Designing a minibinder for a Chloroflexota S26 family signal peptidase

How can a small protein cover a patch of oily side chains while also satisfying the polar groups among them? This site on an S26 family signal peptidase from Chloroflexota is built mainly of strands, with aromatic and aliphatic side chains lying beside lysines and exposed backbone. Burying the hydrocarbon is generally favorable, but polar groups that lose their water need new partners.

Target sequence: MLKFLKIVGESLSPGFEHGDFVLVSKIPFLFSPPAVGDVIAFHQPGYGTLIKRIQAVDTTGMVEVIGTQPDSTDSRVFGPVRRKNIIGKVVWHIHKT

Starting minibinder, 63 residues: EKYYFVVFYLDGGVPMFYFYKKDTVVVFELDSEDDARELYEKLKSMSEEELEALYELAKKLSQ

Computed backbone of the complex, before any changes:
Amino acid sequence: MLKFLKIVGESLSPGFEHGDFVLVSKIPFLFSPPAVGDVIAFHQPGYGTLIKRIQAVDTTGMVEVIGTQPDSTDSRVFGPVRRKNIIGKVVWHIHKT
Amino acid sequence: EKYYFVVFYLDGGVPMFYFYKKDTVVVFELDSEDDARELYEKLKSMSEEELEALYELAKKLSQ
């Protein structure tokens, strides 16, 4: 399934800006499991829908995510992300301008 | 050959954005009608080359 998500906040600036849209899909994961460097959208309980980069994948298949900003709310705050909460991999990025 | 854009339906309350080219349609889900409207405006400002690339990727991923 294909879904467009609007970027809110600046945690991945300057690469992904507030108001940008990203296309996310789980289809790439049928060919390759989530890997370090992938940008994913996921639902994190208590934090809502987030978009972050995978920094590490553990042996249980959970992923650690990181933003580009020092104050990013990522796995340094909430720990690893469950595979079931991953909405998809970012496969297209629409900049505002 | 020109692209046709059909802005979303609230099908069962789920916002759906339809992207037509010839006899083929690719469907995208969005979180809200407001997001769909904003995205439509961005798509209108994209080059034909960029729109074609997006369409082909989406078509490939939908198969």

All structures and binding effects here are computational predictions, with no experimental measurements behind them.

In the starting model, the binder's third strand pairs with the target through backbone hydrogen bonds from its Glu29 to target Leu2 and Phe4. Its first helix lies against target Lys6 and Phe21, and its second against target Val91 and Trp92. Each design makes one or two swaps in the best binder so far, called the incumbent, and is compared with it.

1. L30V and L39K change two binder leucines: Leu30, in a loop against target Phe4, and Leu39, on the first helix against target Phe4 and Phe21. The design comes out far behind in the prediction and is dropped. It has no reliable bound arrangement. Burying a charge beside two aromatic rings is a plausible cost, although the shorter valine may contribute.

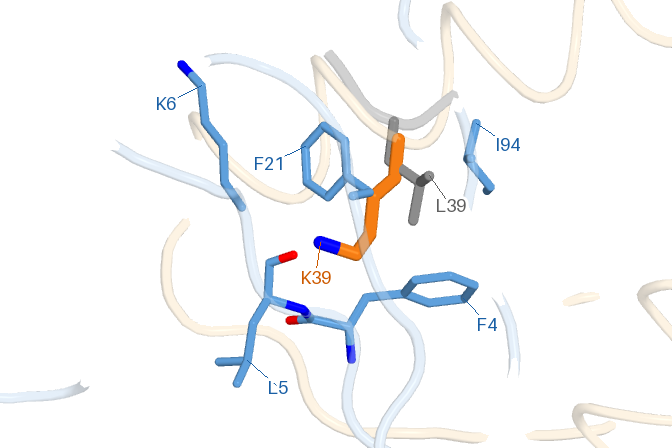
L39K is laid onto the earlier design's pose near target Phe4 and Phe21, with the old side chain gray, the new one orange and target residues blue. Each close-up shows one of several predicted models, with close polar atoms joined by dashes; the text goes by what most predictions agree on, which may be fewer bonds.

2. V27I enlarges a strand residue that grazes target Leu2, while K42I replaces a first-helix lysine resting on target Phe21 and Ile94. The prediction is about level, so the incumbent stays. Binder Ile27 still grazes target Leu2, Ile42 keeps only target Phe21, and binder Glu38 stops packing against target Lys6. Extra hydrophobicity here appears to bring no net gain.

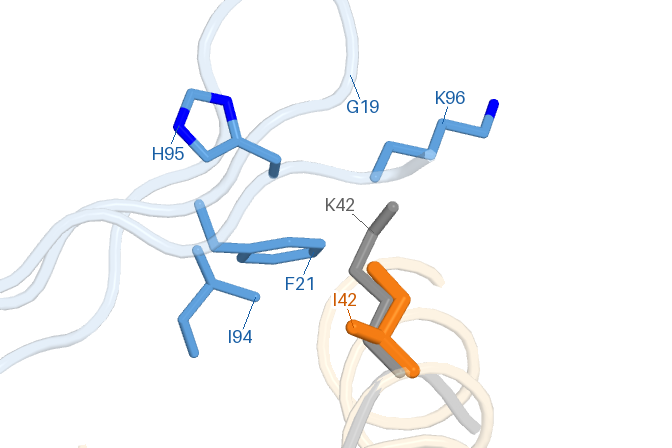
K42I is shown with target Phe21, Ile94 and Lys96.

3. E38H replaces a first-helix glutamate that lies against target Lys6 and Phe21 and forms a salt bridge with that lysine. This swap comes out behind and is discarded. The model cannot place the binder confidently. Histidine is mostly uncharged at neutral pH, so losing the charge pair is the likely cause.

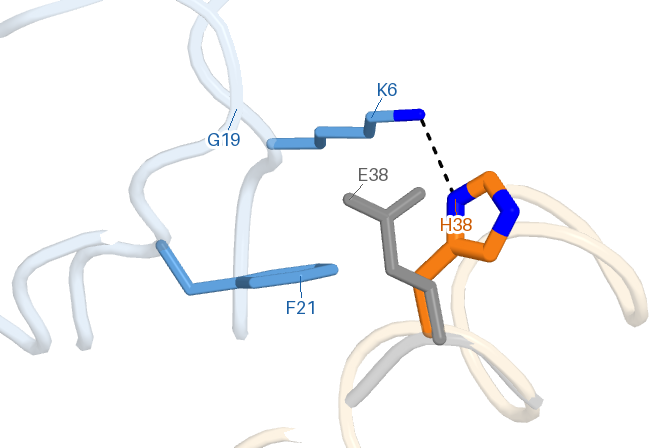
E38H is shown beside target Lys6 and Phe21.

4. D35L changes a first-helix aspartate touching target Lys6 and Phe21, and L61F changes a second-helix leucine touching target Leu2, Ile27 and Val91. Together they fall far behind in the prediction. With no dependable complex to inspect, either removing an acid near the lysine or crowding in a ring could be responsible.

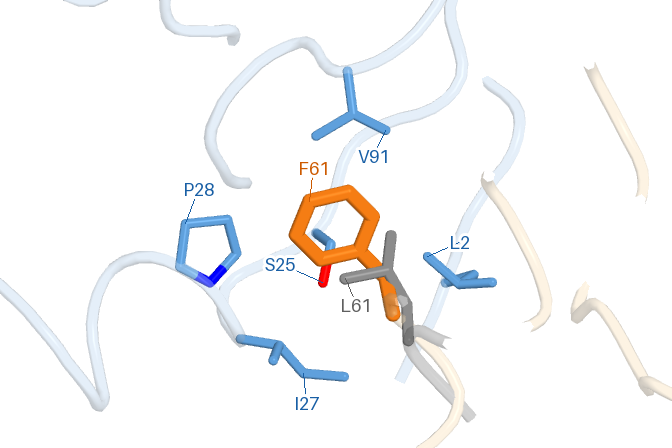
L61F appears among target Leu2, Ile27, Pro28 and Val91.

5. V27F and F28D alter neighbors on the binder's third strand, where Val27 brushes target Leu2 and Phe28 nestles against target Leu2, Phe4 and Leu23. The prediction puts this design far behind. No trustworthy placement emerges. Trading a ring for a small acid in such oily surroundings is the stronger suspect, though the swaps are not separated.

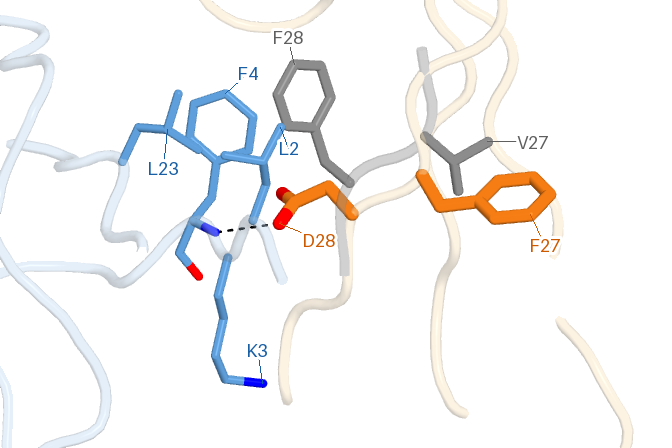
F28D and V27F are shown with target Leu2, Phe4 and Leu23.

6. E38D shortens the acid paired with target Lys6, and L39Y replaces the leucine against target Phe4 and Phe21. The pair comes out far behind, and its binding geometry is uncertain. Aspartate may not reach the lysine as well, while tyrosine may be too bulky for the leucine's space.

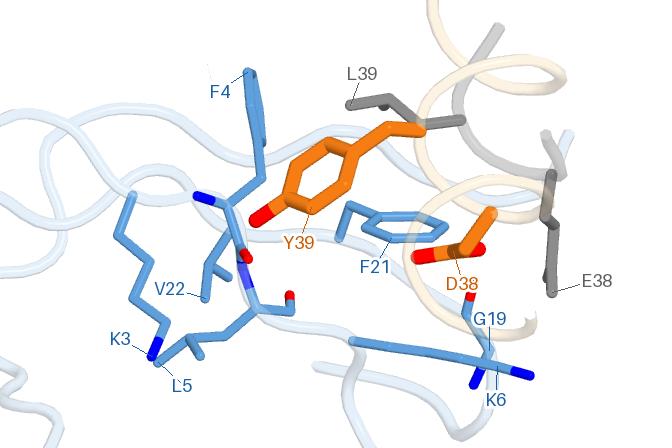
L39Y and E38D are laid onto the earlier design's pose near target Phe4, Lys6 and Phe21.

7. L39P changes that same leucine beside target Phe4 and Phe21, and A58S alters a second-helix alanine that just reaches target Leu2. This design trails far behind the incumbent, without a convincing modelled complex. Proline lacks the backbone hydrogen a helix needs and probably distorts the first helix; serine's share is unknown.

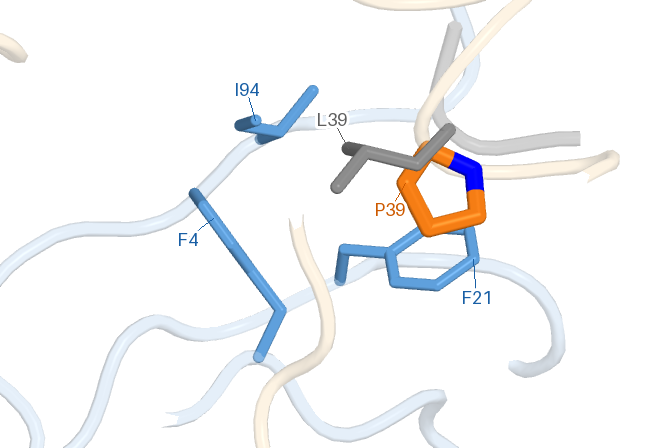
L39P is overlaid on the earlier design's pose with target Phe4, Phe21 and Ile94.

8. F28R and L39D replace the ring against target Leu2, Phe4 and Leu23 and the leucine against target Phe4 and Phe21. In the prediction, the result lands far behind. Its contacts cannot be read reliably, but both swaps put charges where hydrocarbon met hydrocarbon, and stripping water from them is probably expensive.

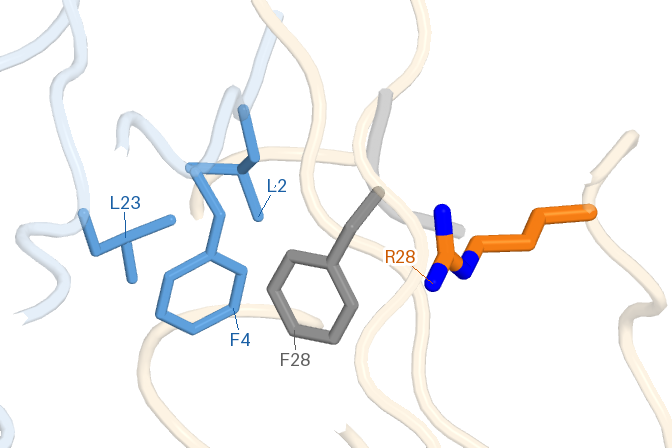
F28R is overlaid on the earlier design's pose with target Leu2, Phe4 and Leu23.

9. L54I substitutes an isomer for the second-helix leucine that contacts target Phe4 and Trp92. It comes out behind, leaving the starting design as incumbent. The bound position is uncertain. Since size and hydrophobicity hardly change, shape is the likely issue: isoleucine branches nearer the backbone and suits helices somewhat less well.

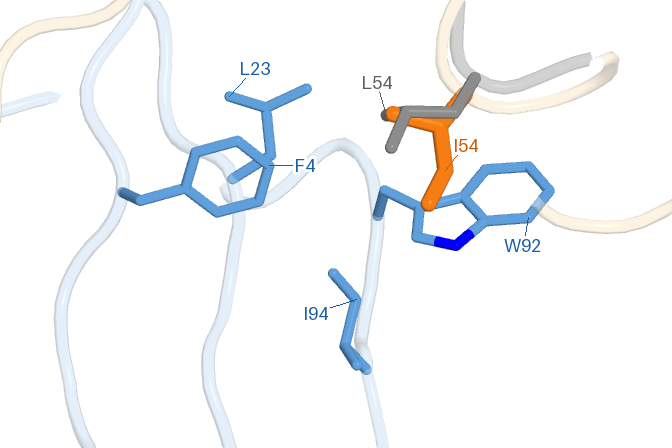
L54I is shown with target Phe4, Leu23, Trp92 and Ile94.

10. E50A trims a second-helix glutamate that skims target Trp92. The design comes out roughly even and is not kept. Binder Ala50 skims the same ring, and binder Lys42 gains a hydrogen bond to the backbone of target Lys96. The acid at position 50 seems dispensable.

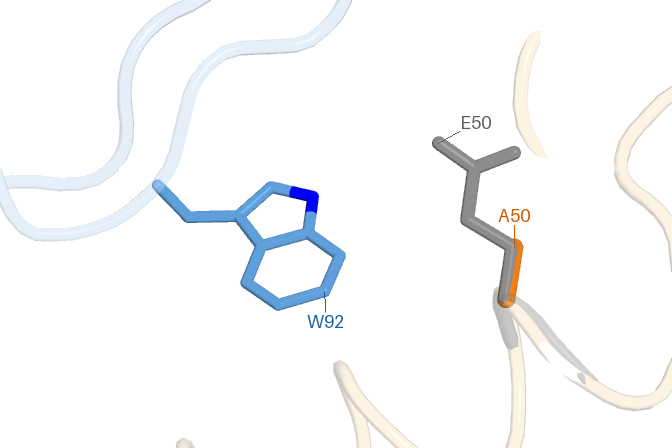
E50A is shown beside target Trp92.

11. M46Q changes a methionine in the loop between the binder's helices, lightly touching target Ile94. It comes out ahead in the prediction and becomes the incumbent. Gln46 makes the same faint contact, so the interface does not explain the gain. An amide may simply suit this loop better.

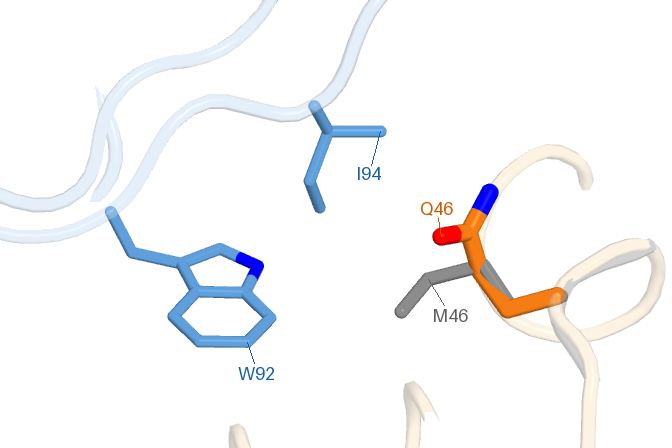
M46Q is shown with target Trp92 and Ile94.

12. V14N and K22G change two binder loop residues with no persistent target contact. The prediction places the pair ahead, and both are carried forward. Neither new residue engages the target, but binder Leu30 now reaches target Phe21. Asparagine and glycine both accommodate turns, so an indirect effect on the fold is possible.

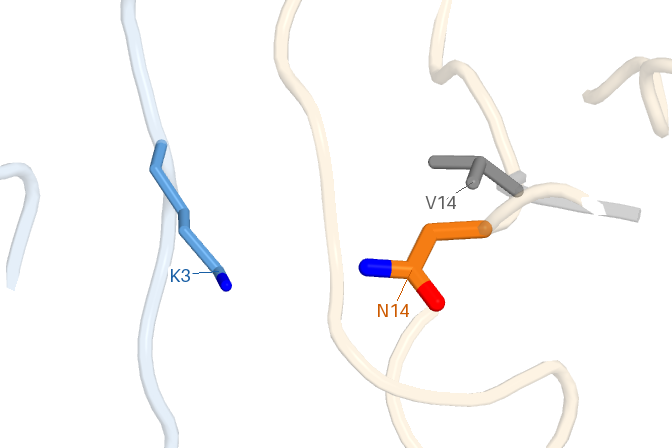
V14N is shown with target Lys3.

13. D35M replaces the aspartate beside target Lys6 and Phe21, while L61F again replaces the leucine against target Leu2, Ile27 and Val91. This design comes out far behind and is set aside. Met35 touches target Phe4, Leu5 and Phe21 but leaves target Lys6, and Phe61 adds target Pro28. Binder Glu29 gains packing against target Lys3, while binder Leu30 loses target Phe21. New contacts need not improve predicted binding. As in design 4, the missing acid, the larger ring or both may be responsible.

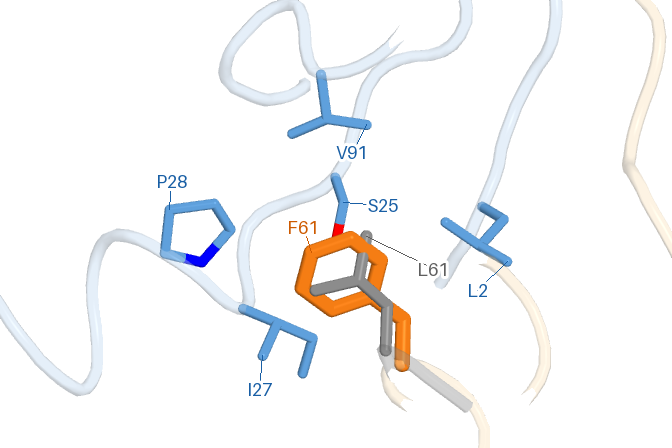
L61F is shown with target Leu2, Ile27, Pro28 and Val91.

14. L10T changes a loop leucine without lasting target contact, and L43M changes a first-helix leucine that grazes target Ile94. These swaps come out ahead and join the incumbent. Thr10 still has no steady contact and Met43 still grazes target Ile94, leaving the gain unexplained and its source unresolved.

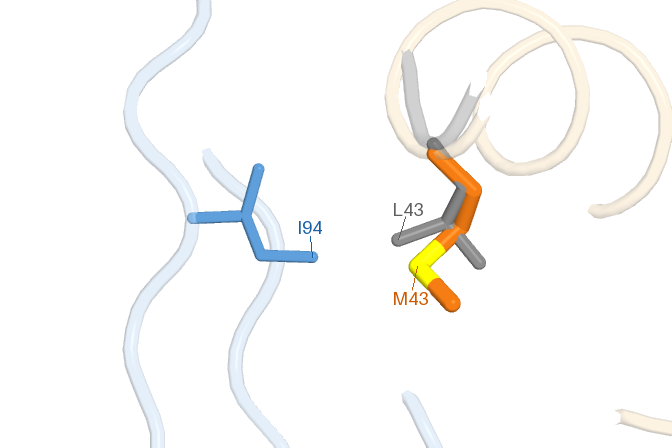
L43M is shown beside target Ile94.

15. M43Q and E50Q put glutamine at two binder positions that lightly touch target Ile94 and Trp92, respectively. The design falls far behind in the prediction, so Met43 and Glu50 stay. Gln43 loses its contact, while Gln50 keeps its own. Because position 50 tolerated alanine earlier, suspicion falls on position 43, where a hydrophobic side chain may support the binder's fold.

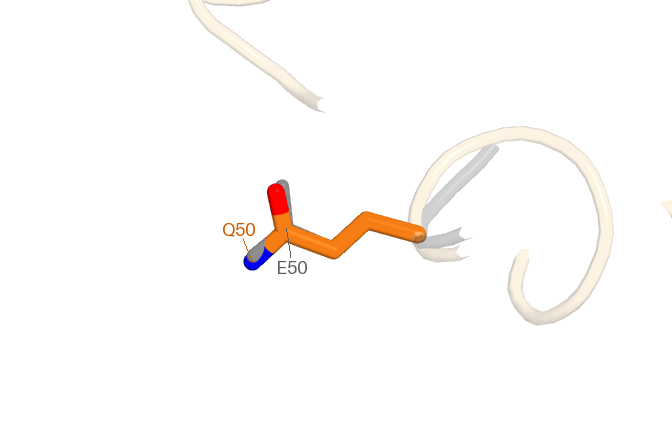
E50Q is shown with no target residue near enough to draw.

16. F28V shrinks the side chain against target Leu2, Phe4 and Leu23, and A53E changes a second-helix alanine resting on target Trp92. The pair comes out behind and is dropped. Val28 touches target Leu2, Lys3 and Phe4 but misses target Leu23, Glu53 stays against target Trp92, and binder Leu30 loses target Phe21. Valine probably underfills the space, though the new charge could also cost something.

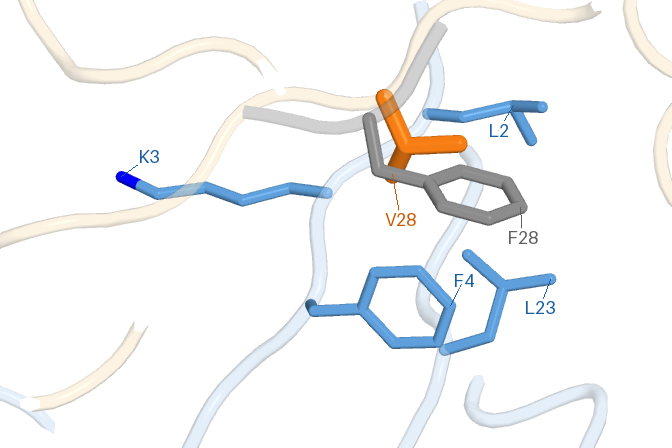
F28V is shown with target Leu2, Lys3, Phe4 and Leu23.

17. F28P replaces the ring against target Leu2, Phe4 and Leu23, and D31F replaces a loop aspartate that forms a salt bridge with target Lys3. The prediction leaves this design far behind, with no credible docked arrangement. Proline may disturb the strand pairing next door, and phenylalanine cannot preserve the salt bridge.

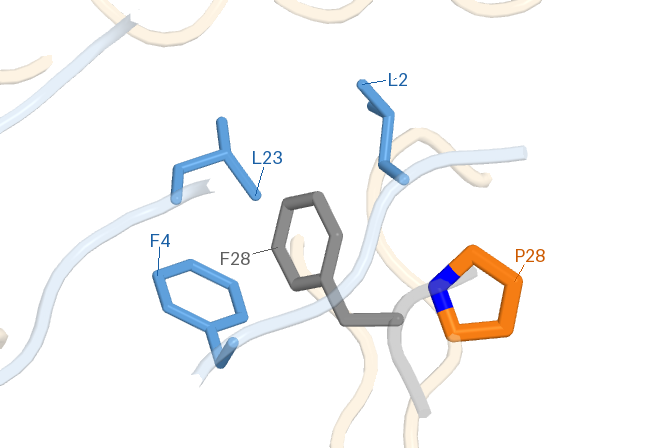
F28P is shown with target Leu2, Phe4 and Leu23.

18. E1S changes the binder's first residue, which has no steady target contact. K42Q replaces a lysine that now touches target Phe21, Ile94 and Lys96 and hydrogen-bonds to the backbone of that Lys96. The design comes out ahead and takes over as incumbent. Gln42 keeps only the packing against target Lys96 but forms hydrogen bonds to the backbone and side chain of target Thr97. Those bonds, and less repulsion between lysines, could explain the gain, although E1S may contribute.

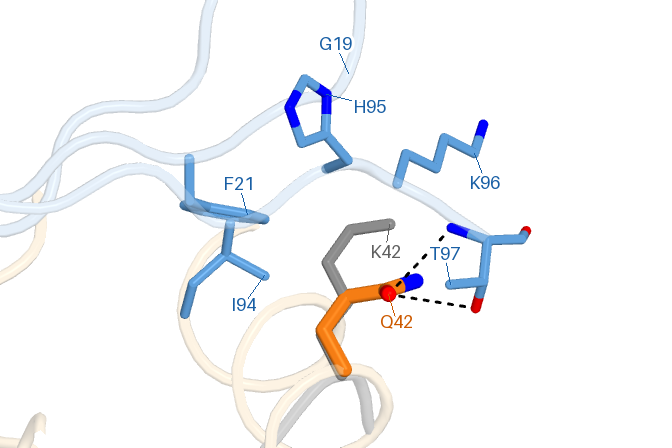
K42Q is shown with target Phe21, Ile94, Lys96 and Thr97.

Design 18 is the best overall, carrying E1S, L10T, V14N, K22G, K42Q, L43M and M46Q. It comes out far ahead of the start in the prediction, with a confidently modelled interface.

Final sequence: SKYYFVVFYTDGGNPMFYFYKGDTVVVFELDSEDDARELYEQMKSQSEEELEALYELAKKLSQ

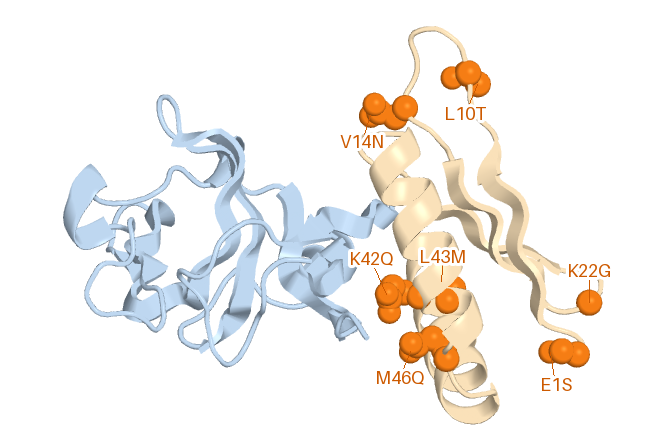
The whole final complex shows the target in pale blue and the binder in pale orange, with side chains that differ from the start as orange spheres.

The predictions favor a binder that pairs its backbone at position 29 with target Leu2 and Phe4, then surrounds that pairing with well-fitted hydrophobic side chains. Binder Phe28 covers target Leu2, Phe4 and Leu23, while binder Leu30 and Leu39 meet target Phe4 and Phe21. On the binder's second helix, Ala53, Leu54 and Leu57 cover target Trp92, and Leu61 meets target Leu2, Ile27 and Val91.

Around this core, the predictions favor acids at binder positions 31, 35 and 38, near target Lys3 and Lys6, and a neutral amide at 42 facing target Thr97. They appear to prefer a hydrophobic residue at 43. They argue against charge or proline at 28 and 39, histidine at 38, isoleucine at 54, and rings in place of the leucines at 39 and 61, though only the warnings at 38 and 54 rest on single swaps. The predicted gains all come from changing loops and the interface rim while leaving the central side chains in place.